# Fitting a nanobody to a Haladaptatus RCK domain

How does a binder cover a greasy patch with charges around its rim? Burying hydrocarbon is favorable, but taking water from a charged group is costly unless a polar partner replaces it. This largely helical site on an RCK N-terminal domain-containing protein from Haladaptatus poses that problem. All structures and binding effects here are computed, not measured.

Target: MSQPWKDTINDARQTGNPDTCIIGGDYVGHEIANRLVNKGVSVALVDTMPPSDPPPELTVHCGASLGLTELRRVNIHEGTTILSVCPEDGVNLLMAQLARTQFGVDRVIARVNDPRRVTAFKDLNIETVDAAAALGRLITERW

Starting nanobody: EVQLVESGGGVVQPGGSLRLSCVASRISISGKFFAWYRQTPGNQRDWLATILDSGTAFYADSVKGRFTVSRDNAKNTVYLQMNSLRPEDTALYYCRDFDDDYWGQGTLVTVSS

Structure prediction before any mutation:
Amino acid sequence: MSQPWKDTINDARQTGNPDTCIIGGDYVGHEIANRLVNKGVSVALVDTMPPSDPPPELTVHCGASLGLTELRRVNIHEGTTILSVCPEDGVNLLMAQLARTQFGVDRVIARVNDPRRVTAFKDLNIETVDAAAALGRLITERW
Amino acid sequence: EVQLVESGGGVVQPGGSLRLSCVASRISISGKFFAWYRQTPGNQRDWLATILDSGTAFYADSVKGRFTVSRDNAKNTVYLQMNSLRPEDTALYYCRDFDDDYWGQGTLVTVSS
Repeated sequence: MSQPWKDTINDARQTGNPDTCIIGGDYVGHEIANRLVNKGVSVALVDTMPPSDPPPELTVHCGASLGLTELRRVNIHEGTTILSVCPEDGVNLLMAQLARTQFGVDRVIARVNDPRRVTAFKDLNIETVDAAAALGRLITERW
Repeated sequence: EVQLVESGGGVVQPGGSLRLSCVASRISISGKFFAWYRQTPGNQRDWLATILDSGTAFYADSVKGRFTVSRDNAKNTVYLQMNSLRPEDTALYYCRDFDDDYWGQGTLVTVSS
């Protein structure tokens, strides 16, 4: 089993410029990472709960918390797509704004857990996924 | 009926300060996110600052270091402290309930000598 965090630590400056950076989300973030890696996307995952058996192509950055320090380790640039997928809407909003203001990122997709907040996220030019609507649709399709 | 009422606007000289208040009625601000926007004639509303339910705040680059958003849940009020005001800060300032998508009617700030 590889230890991607160990490789990242040994390369203090960077391991490349990712196409996509996934922020948080635990098992949701892991699932998205696996799907994108299987499509050949260069992916970095930043989370406080890293996957136990990540694919070797996935760069994993583990931190005690999610913030600017953790994002700086990923080598994010304006062409990186950010997927902010935490269960806390405040964290997703903070990460989206940090990505845009500190790294000049053009595209952020945020998970929105409270659907009442979707309009306000969109008004800030953040693409959204309404988690309640998406999950509700998938579950009722099986009913 | 839910209302957000902004106050504290007025005329001030460049370099001056103002403190805006946004008082909510018929809803509690606890657990909710709030934001401040401003609008000049002929332009869309510009986002300035957001404050989370935790009190964590973040700002647009144009106001960072000069403006501070805060909240007092006991008074059901969100504040915007504006320092080092410039003529380009002249605008109608709005408070927004991020969770329920309510807007106030605005309070006018004019910065001129």

Numbering runs sequentially along each chain, without an antibody scheme. Target L93, L94, A120, F121 and L124 form the patch, bordered by D89, D114, R116, R117 and D123. Each round mutates the baseline, the best binder so far. Mutated residues are always the binder's, and the residues they touch are the target's.

## CDR1 and the hydrophobic patch

Binder F33 rests against target D89, G90, L93 and R117, while D101 sits near the like-charged D123. Could F33->H + D101->N cost the binder some grip? Yes, the predicted grip loosens greatly, and no reliable pose emerges. Any relief of repulsion may be outweighed by the smaller, more polar ring.

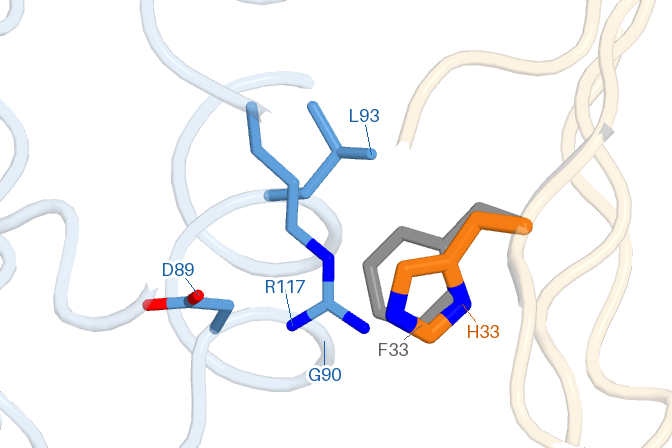
F33->H is overlaid on the baseline pose by target D89, G90, L93 and R117, with the old side chain gray, the new orange and the target blue. Here and below, any dashes link polar atoms that lie close in one sampled model; the discussion ignores those that don't recur across predictions.

In CDR1, G31 only grazes R117, which F33 also touches. Is G31->D + F33->R better, worse or a tie? Far worse, by prediction, with no settled placement. An arginine at 33 could plausibly repel target R117.

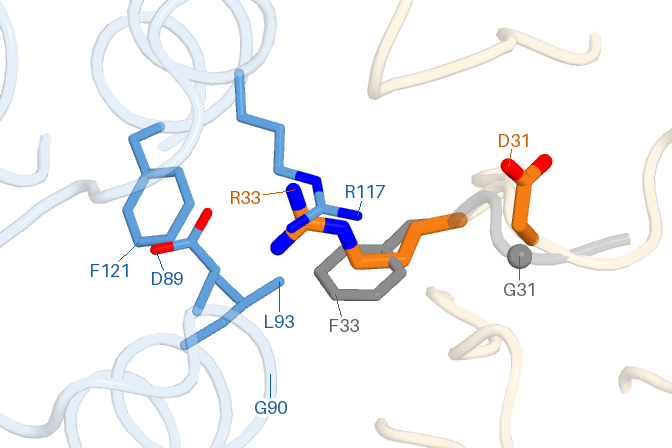
G31->D + F33->R is overlaid near target D89, L93 and R117.

In CDR2, L52 meets G90. In CDR3, R96 touches A120 and forms a salt bridge with D123, while F98 covers L93, A120, F121 and L124. Does F33->P + L52->M + R96->H + F98->M leave binding intact? No, predicted binding suffers badly and the pose is uncertain. Losing two aromatic rings and a charged partner together may be too much.

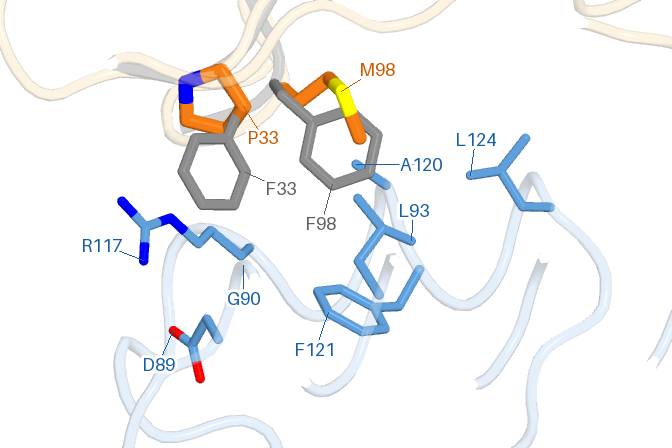
F33->P and F98->M are overlaid near target L93, A120 and F121.

## CDR3 and the charged rim

Binder D99 pairs with target R117, though it lies near the acidic D114. If we made R96->G + D99->N, would the binder lose grip? Yes, the modelled grip weakens sharply, leaving no clear pose. The likely cost is the charge removed from both salt bridges.

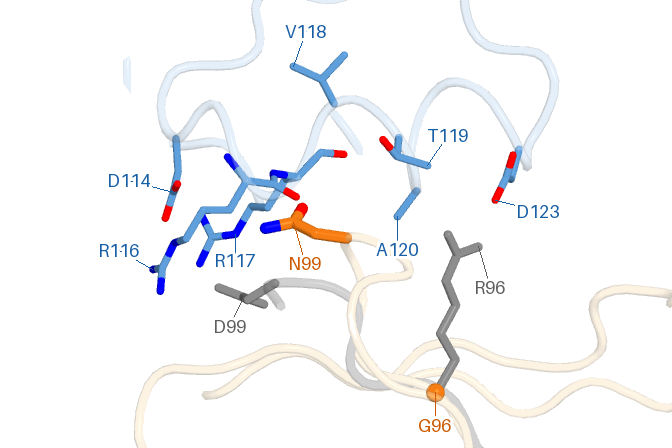
R96->G + D99->N is overlaid near target D114, R117 and D123.

In CDR2, F58 lies against L93, L94 and Q97, sharing L93 with binder F33 and F98. Is F33->E + F58->Y + R96->Y + F98->W stronger or weaker than the baseline? Much weaker, as computed, and without a dependable pose. A carboxylate beside target D89 and L93 is one suspect among several.

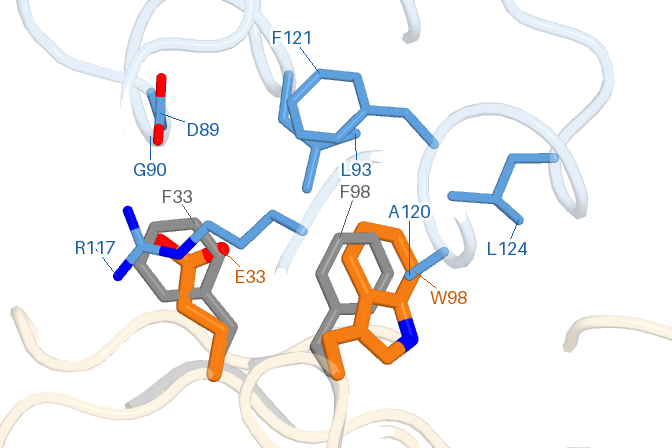
F33->E and F98->W are overlaid near target D89, L93 and F121.

Binder D100 pairs with target R116, alongside the bridge from D99 to R117. Suppose we introduce G31->Q + F98->M + D99->K + D100->M: what happens to binding? It is predicted to fall steeply. The contacts are unresolved, but removing two acids and bringing a lysine toward the target's arginines probably hurts.

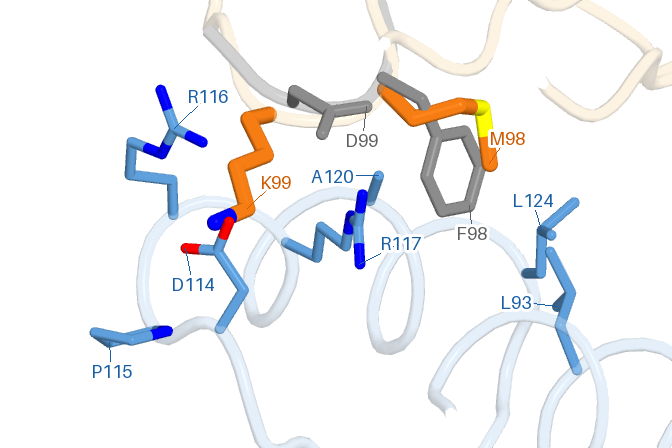
F98->M and D99->K are overlaid near target L93, R116 and R117.

Could R96->S alone, shortening the residue that reaches A120 and D123, cost some grip? Yes, the computed grip loosens greatly and the pose becomes uncertain. This baseline apparently relies on the arginine, perhaps as a partner for target D123.

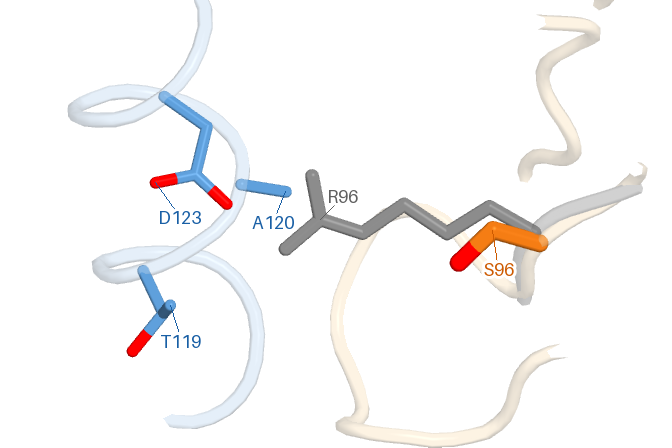
R96->S is overlaid near target T119, A120 and D123.

F33->G + R96->S also removes the ring lying on L93 and R117. Better, worse or a tie? Far worse in the prediction, with no trustworthy placement. The serine does that by itself, so the glycine's share is unknown.

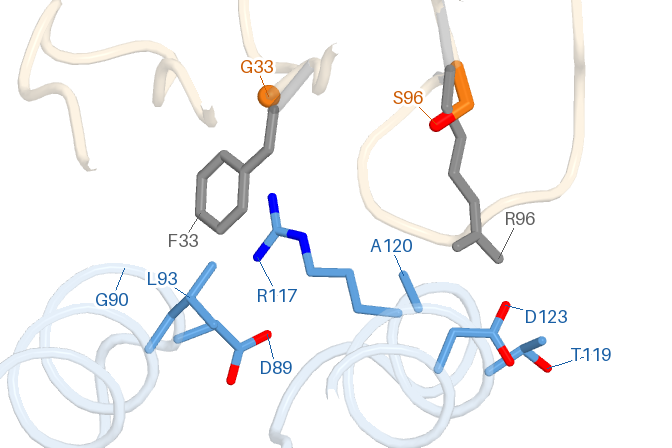
F33->G + R96->S is overlaid near target L93, R117 and D123.

Both F33 and D99 lean on target R117. Does F33->Q + D99->L leave binding intact? No, predicted binding is impaired, and the new contacts are uncertain. The arginine presumably misses its aromatic neighbor, its countercharge or both.

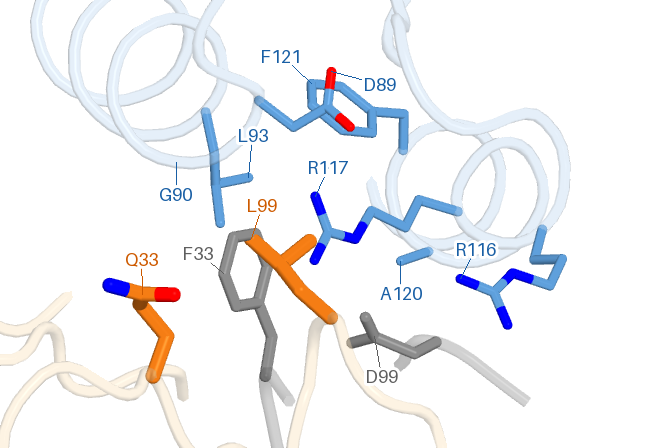
F33->Q + D99->L is shown with target D89, L93 and R117.

## The loops around target R117

Binder G31 has no side chain and only brushes R117. If we made G31->T, would the binder lose grip? No, its predicted grip tightens greatly, and this becomes the baseline. T31 makes a backbone hydrogen bond with R117, and the pose shifts. Binder framework residues Y37 and W47 now meet target D123, Y37 with a hydrogen bond. Meanwhile, F33 leaves G90, and R96 gives up both A120 and its salt bridge with D123. Threonine is less flexible than glycine and may steady CDR1 in a shape that supports this arrangement.

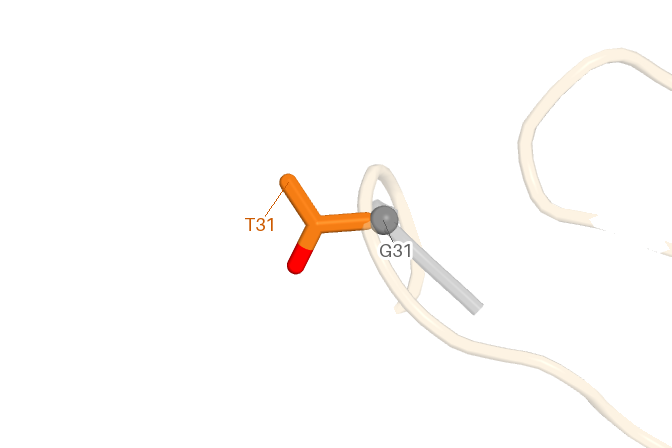
G31->T is shown, with no target residue near enough to draw.

D99 now has a backbone hydrogen bond with R116 as well as its bridge to R117. Is D99->S stronger or weaker than the baseline? Far weaker in the model, with no settled pose. This single mutation suggests that attraction to the arginines outweighs repulsion from target D114.

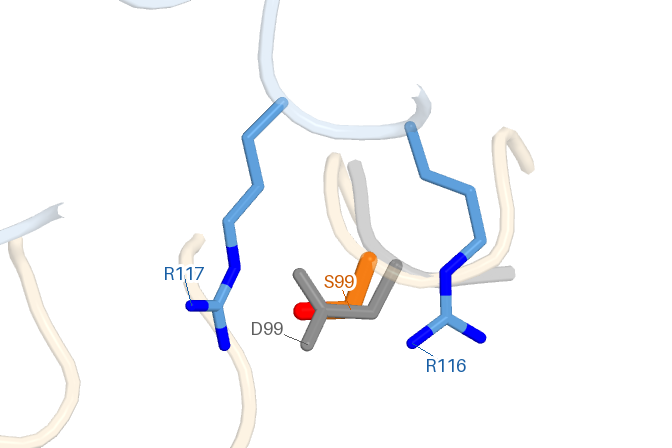
D99->S is overlaid near target R116 and R117.

T31, F33 and D99 all engage R117, while L52 rests on G90. What happens if we introduce T31->L + F33->L + L52->R + D99->G? Computed binding drops sharply, and the binder cannot be placed reliably. Losing the acid at 99 may be enough to explain this.

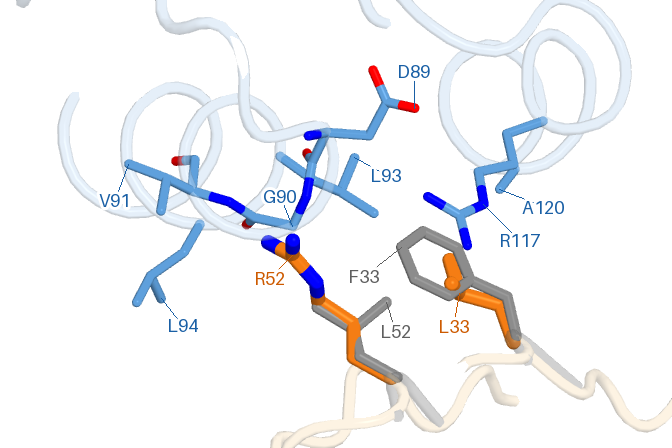
F33->L and L52->R are overlaid near target G90, L93 and R117.

## The helical faces around target D123 and L93

R96 now touches T119, and F98 lies on T119 and A120. Could R96->Y + F98->Y cost some grip? No, the predicted grip tightens, and both mutations carry forward. Y98 keeps its packing and adds a hydrogen bond to D123, Y96 makes no lasting contact, and F33 regains L93. The hydroxyl at 98 is a plausible source of the gain, though this round does not isolate it. The arginine has probably become dispensable since losing its salt bridge.

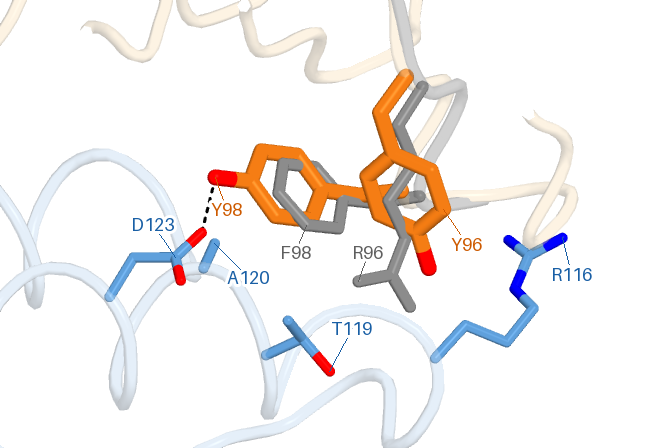
R96->Y + F98->Y is shown with target T119, A120 and D123.

In CDR2, T50 skims D123 and L52 meets G90, while F33 and D99 still hold R117. Would you call F33->M + T50->V + L52->A + D99->F better, worse or a tie? Far worse, as modelled, with no clear pose. The missing acid is again a suspect, along with thinner packing.

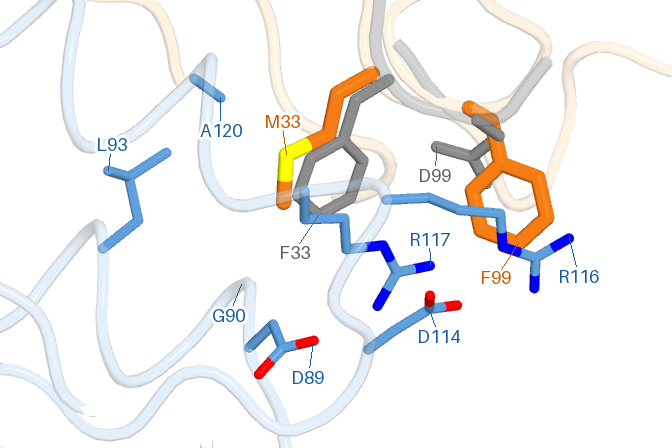
F33->M and D99->F are shown with target L93, R116 and R117.

F33 covers D89, L93 and R117, T56 in CDR2 just reaches L94, and S28 and Y96 have no lasting partners. Does S28->D + F33->W + T56->I + Y96->R leave binding intact? Yes, and predicted binding improves, giving a new baseline. W33 keeps the old contacts and adds G90, A120 and F121. I56 settles against L94, R96 touches T119, and D28 finds no steady partner, while D99 loses its backbone bond with R116. The larger ring and greasier isoleucine probably cover the patch better, but no mutation can take individual credit.

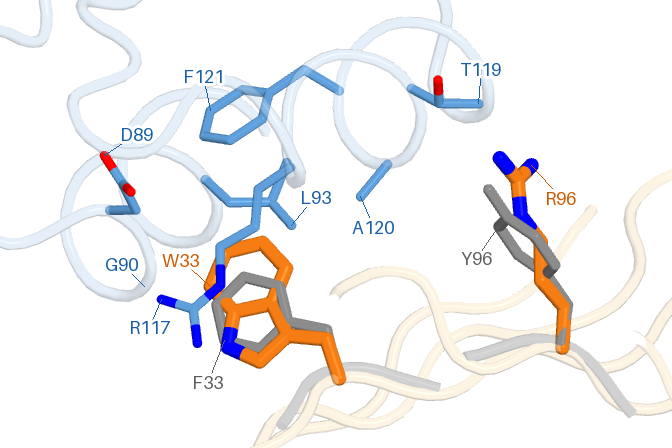
F33->W and Y96->R are shown with target L93, T119, A120 and F121.

L52 sits on G90, and F58 spans L93, L94, Q97 and L124. If we made L52->V + F58->M, would the binder lose grip? Yes, the computed grip loosens. M58 keeps the same partners, but V52 leaves G90 and only grazes L93. Valine may be too short, or flexible methionine may fit less snugly than a ring.

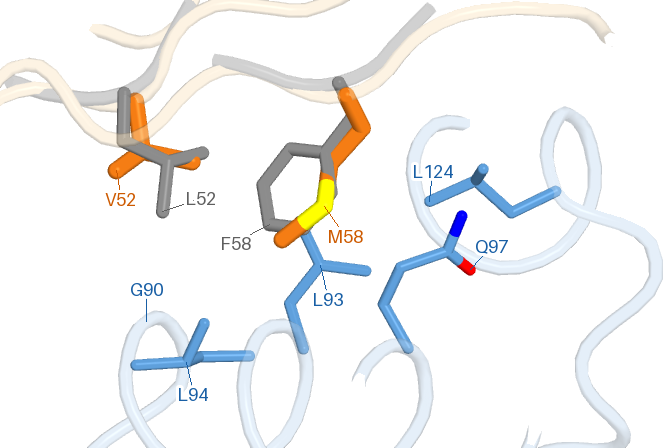
L52->V + F58->M is shown with target G90, L93, L94, Q97 and L124.

## The whole interface

The best design carries S28->D + G31->T + F33->W + T56->I + F98->Y and is predicted to bind far better than the start, with a confidently modelled interface.

Final nanobody: EVQLVESGGGVVQPGGSLRLSCVASRIDISTKWFAWYRQTPGNQRDWLATILDSGIAFYADSVKGRFTVSRDNAKNTVYLQMNSLRPEDTALYYCRDYDDDYWGQGTLVTVSS

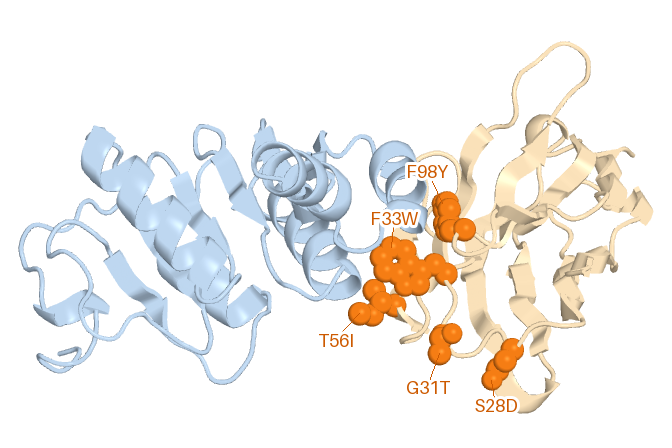
The final complex has the target pale blue, the binder pale orange and the changed side chains as orange spheres.

So what does this target want? Over the patch, the predictions favor broad hydrophobic cover from the binder: tryptophan at 33, leucine at 52, isoleucine at 56 and phenylalanine at 58, supported by framework W47. At the rim they favor matched polar partners: threonine at 31 with its backbone bond to target R117, aspartate at 99 for target R116 and R117, and tyrosines at 37 and 98 for target D123.

The predictions argue against removing the acid at 99, or the arginine at 96 while it bridges to target D123. They also discourage small or polar residues at 33 and trimming the side chains at 52 and 58, although that evidence comes only from combined mutations.